# Tuning a nanobody against a PepSY domain

The surface this nanobody covers is a stretch of β-strands on a PepSY domain-containing protein from Amaricoccus. Acidic side chains, arginines and a few hydrophobic residues lie close together on it.

Target: MRIVPLAFAATLTALPAAAQNLPPANSLPLSEVVAKVEKTQPVRVFTEIEWEDDGYWDFDFINTDNRRARIRIDPFSGEPWSRRR

Starting nanobody: QVQLQESGGGLVQAGGSLRLSCAVSGITVSDYVLYWYRQAPGKQRELVAIILRSGSTAYADSAKGRFTISRDNTKNTVYLQMDNLKPEDTAVYYCNASRRRASYWGQGTQVTVSS

A model of the two together, with the target as the first chain:
């Protein structure tokens, strides 16, 4: 009887090699990042939380003045992200 | 190509009800955060209601308990049910669809509440 698990495994390896839609494994859990944002920003409700391929969390929210706000967060520190110049 | 068209505004007596509609084309409403805003004469535009992509909703204090935002994905339409209307609800009401880098506004519908 021939074993076919390799052909099935080869199908799974067809996943896009360039997909970078996950935070690094050694970064803070998202729950901790959210908690830090809530402590430091006047959040009424989060409207979007997304991981960006450039290496940061992108938080969109309505603030306590009912205005839209956005902040980019470093996944390792939980602090505001900025591109190094 | 993206169009948001509000309708359902008009004149209503205090205590009455209206249902606003926002017909959307060029985008799929379930992919966006949907908002209702309003602007009264001489005042800044203010948030009224939000429906998130998940379907969860939030309301400004002035609207809570009286207004209900909803979404019909099959008709690609967003609604604002407004009950127990007050003269201070008189304004032009705007729908907005937003996601990350995109934000689309309708042209507004007038709601006038007489005492």
């Amino acid at each position: 009887m021939r074993i076919v698990p390799l052909a099935f495994a080869a199908t799974l390896t067809a996943l896009p090699a360039a997909a970078q839609n996950l935070p690094p494994a050694n970064s803070l859990p998202l729950s901790e990042v959210v908690a830090k944002v809530e402590k430091t920003q006047p959040v009424r409700v989060f409207t979007e939380i997304e991981w960006e391929d450039d290496g940061y969390w992108d938080f969109d929210f309505i603030n306590t003045d009912n205005r839209r706000a956005r902040i980019r967060i470093d996944p390792f520190s939980g602090e505001p992200w900025s591109r190094r110049r | 190509q993206v169009q948001l068209q509000e309708s359902g505004g008009g004149l209503v007596q205090a205590g009455g009800s209206l249902r606003l509609s926002c017909a959307v084309s060029g985008i799929t409403v379930s992919d966006y955060v949907l908002y209702w805003y309003r602007q009264a004469p001489g005042k800044q535009r203010e948030l009224v209601a939000i429906i998130l992509r998940s379907g969860s909703t939030a309301y400004a204090d002035s609207a809570k308990g009286r207004f209900t935002i909803s979404r019909d994905n099959t008709k690609n339409t967003v609604y604002l049910q407004m009950d127990n209307l007050k003269p201070e609800d008189t304004a032009v009401y705007y729908c907005n669809a937003s996601r990350r880098r995109a934000s689309y506004w309708g042209q507004g519908t007038q709601v006038t509440v007489s005492s």

Residues are numbered sequentially along each chain, with no antibody numbering scheme. Every structure and outcome here is computed, and none has been tested in the lab.

At the start, the binder's Y35, Y37, N96 and S98 gather around the target's R68. Its R53, R99 and R100 face the target's glutamates E48, E50 and E52, while its L47, I50 and L52 rest on the target's N66, I62 and T47, respectively. Each design is made from the working design, the best so far, and compared with it.

## S to K at position 98

The binder's S98, in CDR3, hydrogen bonds to the target's R68. What happens with lysine here?

Prediction: The design ranks worse and is set aside. It has no reliable placement on the target, so contacts cannot explain the result. Trading a hydrogen bond for a positive charge near R68 may be costly in this background.

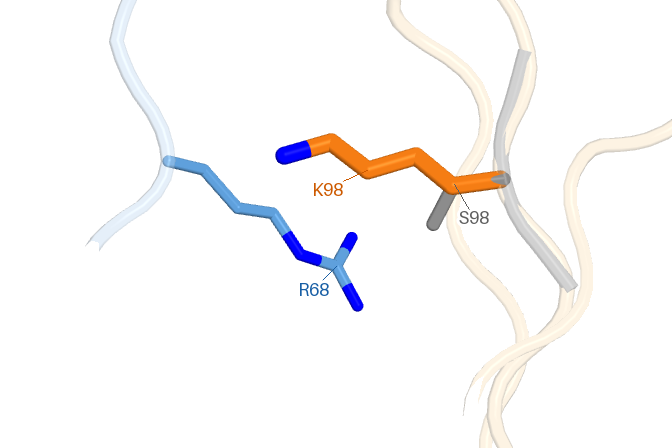
S to K at position 98, overlaid on the earlier pose near target R68, with the old side chain gray, the new one orange and target residues blue. Each close-up shows one of several predicted models, with close polar atoms joined by dashes; only those that persist from model to model count as bonds in the text.

## A to V at position 58

A58, in the binder's CDR2, has no consistent contact with the target. Does a larger hydrophobic side chain matter?

Prediction: This ranks better and becomes the working design. V58 packs against the target's V45, probably filling space that alanine cannot reach. The binder's Y59 also gains a backbone hydrogen bond to target R44, although binder K64 now sits near that like charge.

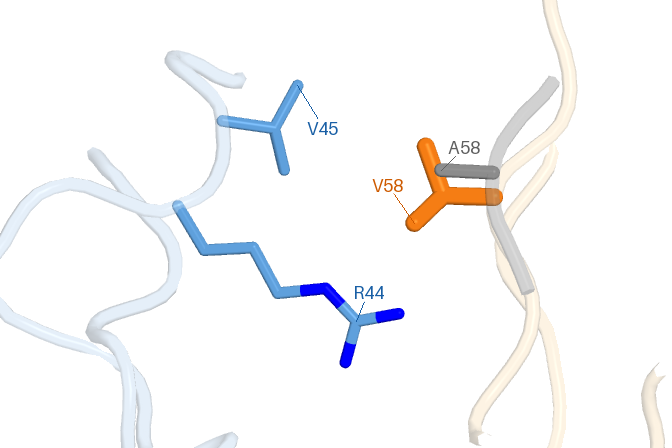
A to V at position 58, with target R44 and V45.

## T to I at position 28, L to K at position 52

The binder's T28, in CDR1, makes no lasting contact, while L52, in CDR2, rests on the target's T47. How does this pair of substitutions fare?

Prediction: It is far inferior by the score, and neither is kept. The binder's position becomes uncertain. Disturbing leucine's fit is a plausible cause, but this design cannot separate the two substitutions.

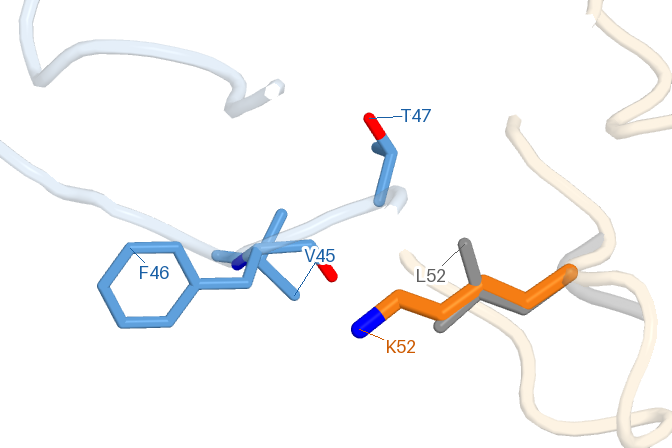
L to K at position 52, overlaid on the earlier pose near target V45, F46 and T47.

## Y to A at position 59, N to Y at position 96

The binder's Y59 makes a backbone hydrogen bond to target R44, and N96, in CDR3, hydrogen bonds to target R68. What follows from replacing both?

Prediction: The ranking is about the same, so the working design stays. The binder sits differently, with A59 grazing target S31 and Y96 lying against target V45 and hydrogen bonding to the backbone of F46. That shift makes either substitution hard to judge in the original arrangement.

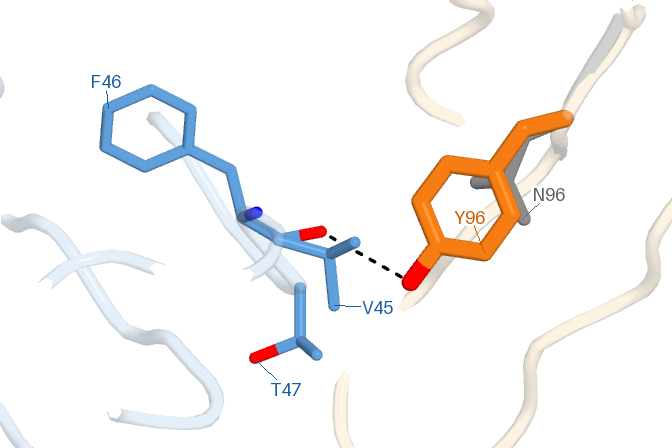
N to Y at position 96, with the old binder overlaid on the new pose near target V45, F46 and T47.

## R to Y at position 53, Y to R at position 59

In the binder's CDR2, R53 forms a salt bridge with target E48, and Y59 has its backbone bond to target R44. Can they trade side chains?

Prediction: The design ranks far worse and is dropped. No dependable binding arrangement emerges. An arginine at 59 might be repelled by the target's R44, though the bulky ring at 53 could also be responsible.

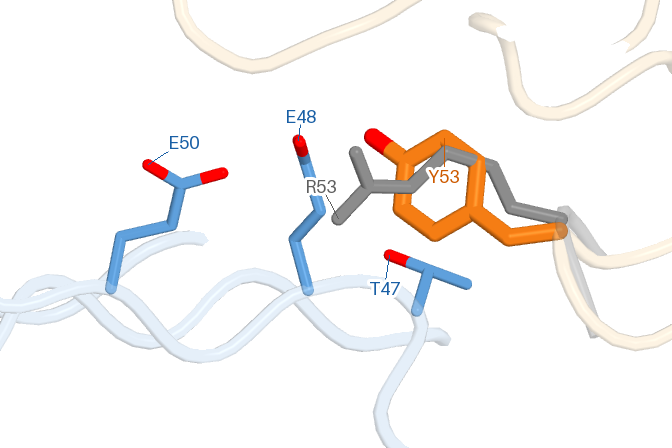
R to Y at position 53, overlaid on the earlier pose near target T47, E48 and E50.

## S to D at position 103

S103, in the binder's CDR3, only brushes the target's R68. What does a negative charge do here?

Prediction: The design is superior by the score, and D103 joins V58 in the working design. The aspartate forms a salt bridge with R68, which likely outweighs the accompanying loss of the hydrogen bond from binder S98 to that arginine.

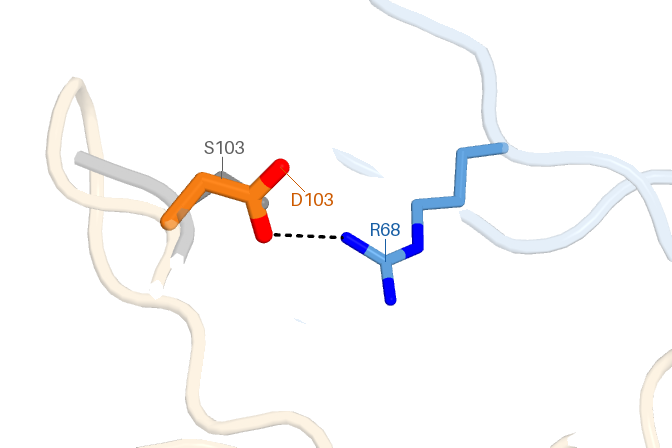
S to D at position 103, with target R68.

## R to H at position 53

The binder's R53 pairs with the target's E48. How does the shorter, mostly neutral histidine compare?

Prediction: The two rank about level, and arginine stays. H53 lies against E48 without a salt bridge, and binder R99 loses its bridge to E48 too. In possible compensation, binder R100 pairs with target D58, and binder S98 regains its bond to target R68.

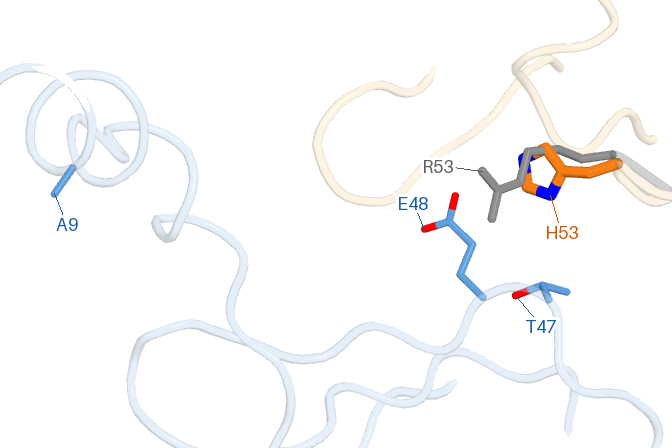
R to H at position 53, with target A9, T47 and E48.

## R to N at position 99

R99, in the binder's CDR3, also forms a salt bridge with target E48. What if this side chain is neutral?

Prediction: The ranking hardly moves, and the substitution is not kept. N99 makes only glancing contact with E48. Binder R100 loses backbone hydrogen bonds to target E48 and R70 but pairs with target D58, while binder S98 bonds to target R68 again. The gains and losses seem to cancel.

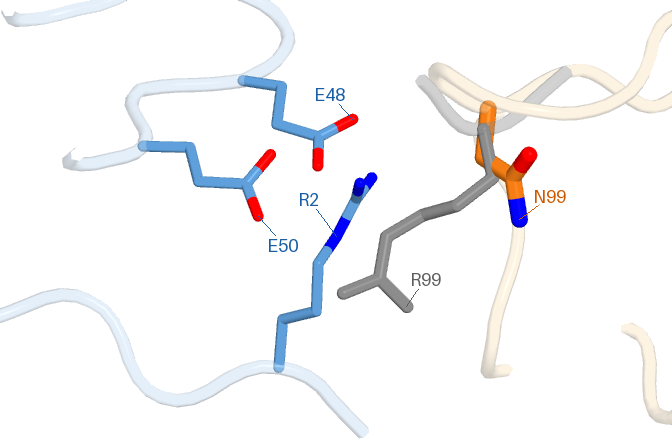
R to N at position 99, with target R2, E48 and E50.

## R to I at position 53

Isoleucine cannot reproduce the salt bridge between binder R53 and target E48. Does that matter?

Prediction: The design is roughly equal by the score, leaving the working design unchanged. I53 has no persistent target contact, but binder R100 now lies against target E48 and D58 and pairs with the latter. As with histidine, the bridge from position 53 appears dispensable.

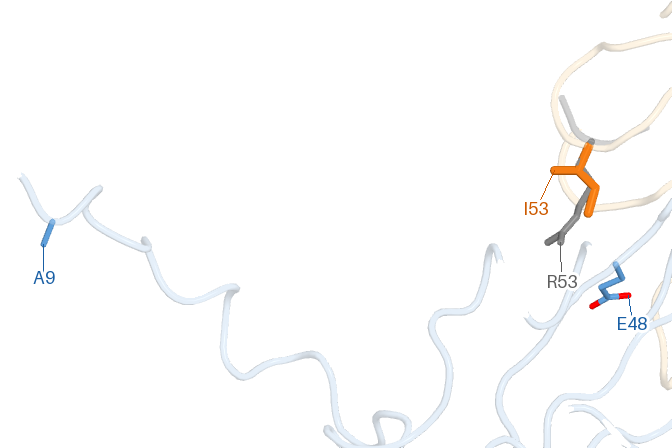
R to I at position 53, with target A9 and E48.

## Y to V at position 35

The binder's Y35, in CDR1, lies against the target's R68. Can a small hydrophobic residue do the same job?

Prediction: Valine ranks far worse and is discarded. The binder has no well-defined place on the target. An aromatic ring offers arginine a broad face and can attract its positive charge, and losing that is a likely cause.

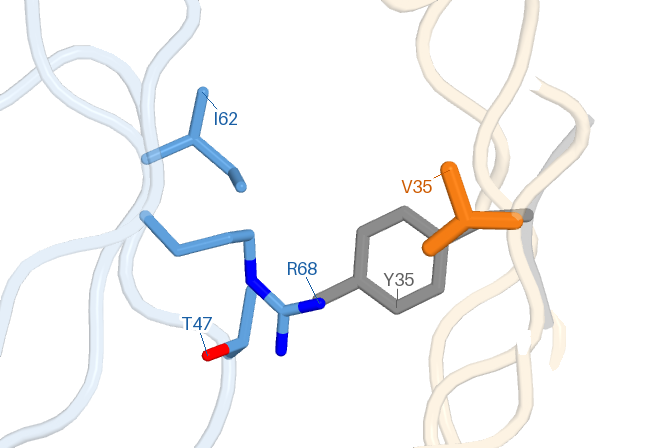
Y to V at position 35, with target T47, I62 and R68.

## Y to T at position 35

Threonine has a hydroxyl group, as does the binder's Y35. How does it do in place of the ring beside target R68?

Prediction: This design is also far inferior by the score, and Y35 stays. The placement is again unreliable, suggesting that a hydroxyl on a short side chain cannot replace tyrosine's reach and surface.

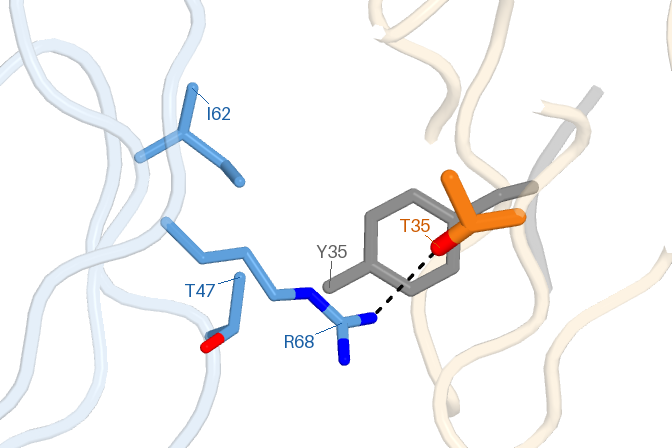
Y to T at position 35, with target T47, I62 and R68.

## Y to I at position 35

Isoleucine offers more hydrophobic bulk than valine or threonine. What happens when it replaces the binder's Y35 next to target R68?

Prediction: It ranks far worse, with no convincing pose, and is dropped. Tyrosine's flat ring seems to matter, although all three replacements are β-branched and no other aromatic residue is tested here.

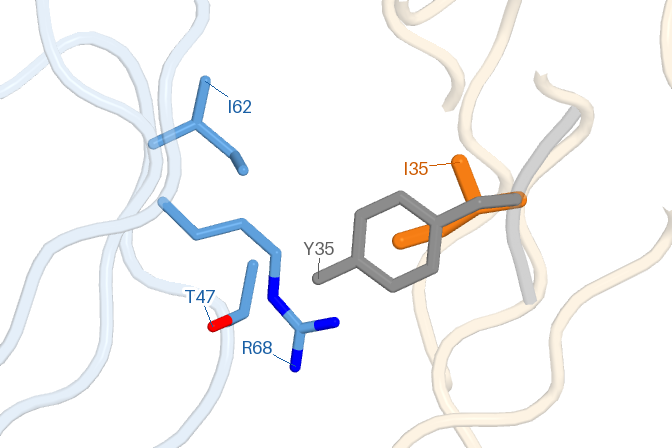
Y to I at position 35, with target T47, I62 and R68.

## R to E at position 99

The binder's R99 forms a salt bridge with target E48. What does reversing its charge do?

Prediction: The design is inferior by the score, so R99 remains. E99 sits near the like-charged E48, and binder R100 loses its backbone bond to target R70. Since neutral asparagine is tolerated, repulsion is a likelier explanation than the missing bridge alone.

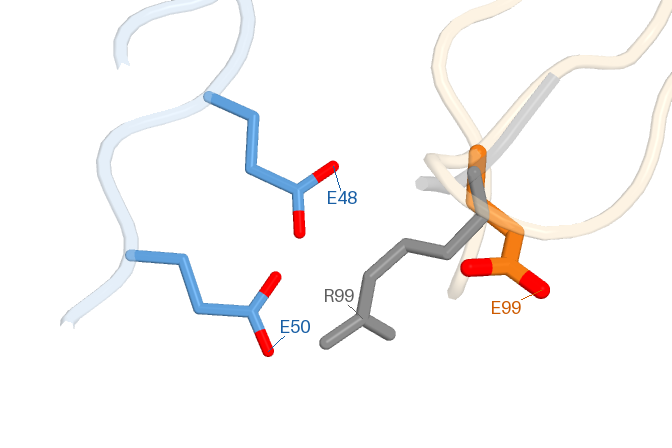
R to E at position 99, with target E48 and E50.

## L to T at position 52, R to K at position 99

The binder's L52 rests on target T47, and its R99 pairs with target E48. How do a smaller polar residue and a different positive one work together?

Prediction: The pair ranks worse and is not carried forward. T52 just grazes target F46, and K99 scarcely reaches E48. Given the tolerance for asparagine at 99, the lost packing at 52 is the stronger suspect, but neither substitution is isolated.

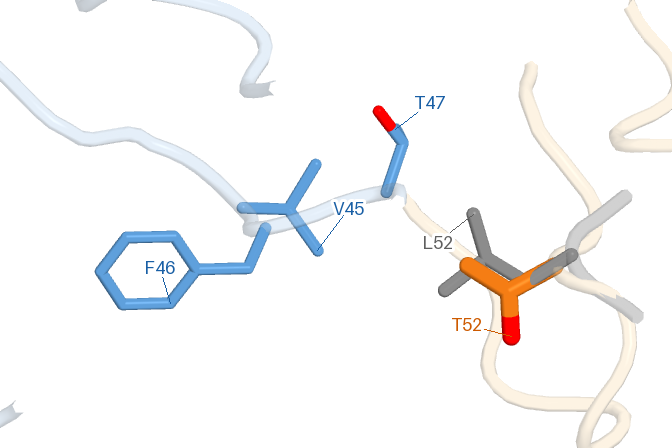
L to T at position 52, with target V45, F46 and T47.

## Y to P at position 35, R to Y at position 101

The binder's Y35 lies against target R68, while R101, in CDR3, has no regular partner. What comes of removing one tyrosine and adding another?

Prediction: The result is far inferior by the score and is set aside. The binder adopts a different pose, with P35 off the target and Y101 only brushing R68. This fits the other losses at 35, though proline may also distort the strand and Y101 may contribute.

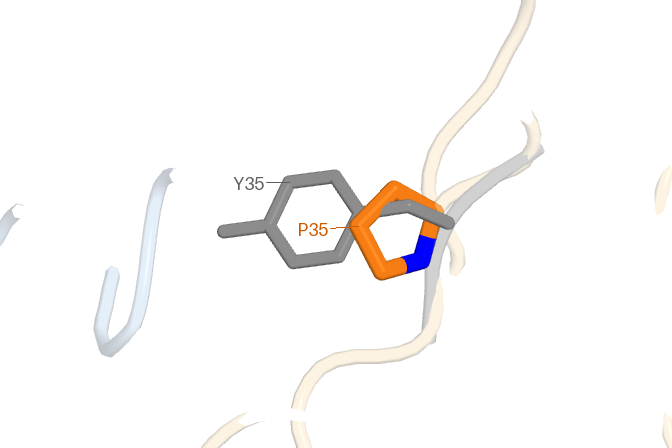
Y to P at position 35, with the old binder overlaid on the new pose and no target residue near enough to draw.

## L to K at position 52

Here lysine is the sole substitution, replacing the binder's L52 against target T47. How does it fare alone?

Prediction: It ranks worse, and leucine stays. K52 still lies against T47 and adds a hydrogen bond to the backbone of target F46. However, binder L47 leaves target N66, and binder R99 and R100 lose bonds to target E48. The local gain appears to unsettle the wider interface.

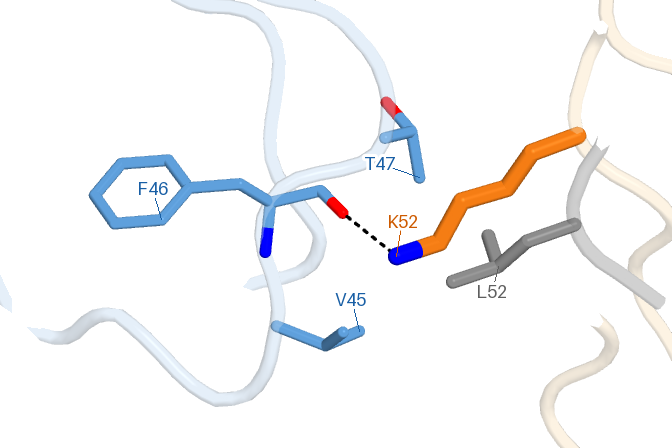
L to K at position 52, with target V45, F46 and T47.

## L to I at position 52

Isoleucine has the same atoms as leucine, branched differently. Does that matter where the binder's L52 meets target T47?

Prediction: The design is inferior by the score and is not kept. I52 also packs against T47, so the contacts do not explain the drop. Leucine's exact shape may simply fit better.

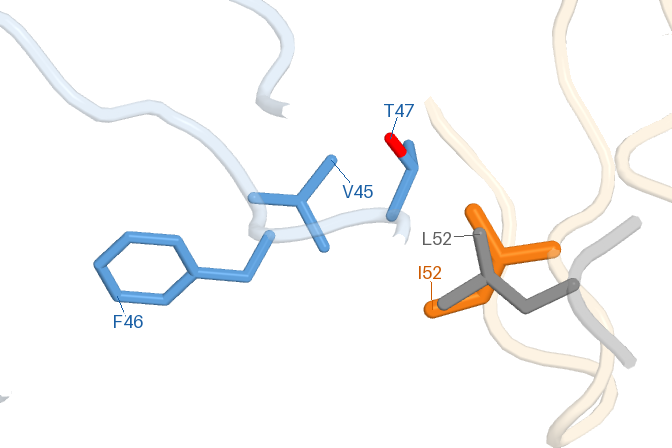
L to I at position 52, with target V45, F46 and T47.

## Y to H at position 32, S to K at position 98

The binder's Y32, in CDR1, makes no sustained contact, and with D103 present, S98 only skims target R68. What do these substitutions do together?

Prediction: The design ranks better, and both are kept. H32 has no stable target contact either, but K98 forms salt bridges with target E48 and D60, while binder R53 gives up its bridge to E48.

The same lysine ranks worse in the starting nanobody. Now D103 holds R68, which may free position 98 to face the acidic residues. V58 and H32 also differ from that earlier design, so lysine cannot take sole credit.

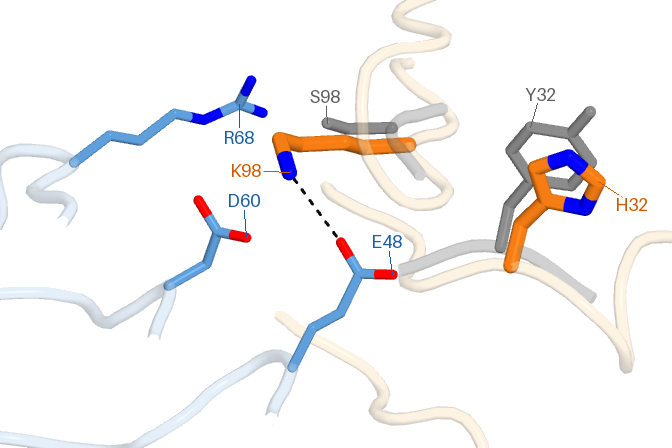
S to K at position 98 and Y to H at position 32, with target E48, D60 and R68.

## The resulting nanobody

The best design overall carries Y to H at position 32, A to V at position 58, S to K at position 98 and S to D at position 103. It ranks far better than the start, and its interface is predicted with confidence.

Final nanobody: QVQLQESGGGLVQAGGSLRLSCAVSGITVSDHVLYWYRQAPGKQRELVAIILRSGSTVYADSAKGRFTISRDNTKNTVYLQMDNLKPEDTAVYYCNAKRRRADYWGQGTQVTVSS

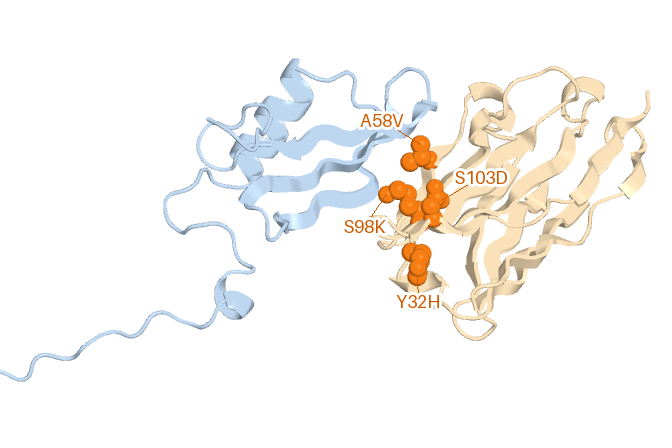
The whole final complex, with the target pale blue, the binder pale orange and the side chains that differ from the start as orange spheres.

## What this target wants from a binder

The predictions favor surrounding the target's R68, with the binder's Y35 ring against it, hydrogen bonds from Y37 and N96, and a salt bridge from D103. Keep tyrosine at 35, since every design that replaces it ranks far worse.

They also favor positive side chains over the target's acidic patch of E48, E50, E52 and D60, supplied by binder positions 53 and 98 through 101. The arginines at 53 and 99 can each give way to certain neutral residues with little change, but a negative charge at 99 is best avoided. Lysine at 98 is favored only in combination with the other retained substitutions.

Finally, they favor well-fitted hydrophobic residues in CDR2: valine at 58 against the target's V45, and leucine at 52 against its T47, with binder I50 resting on target I62. Avoid lysine at 52, and expect even isoleucine to be a poorer choice there.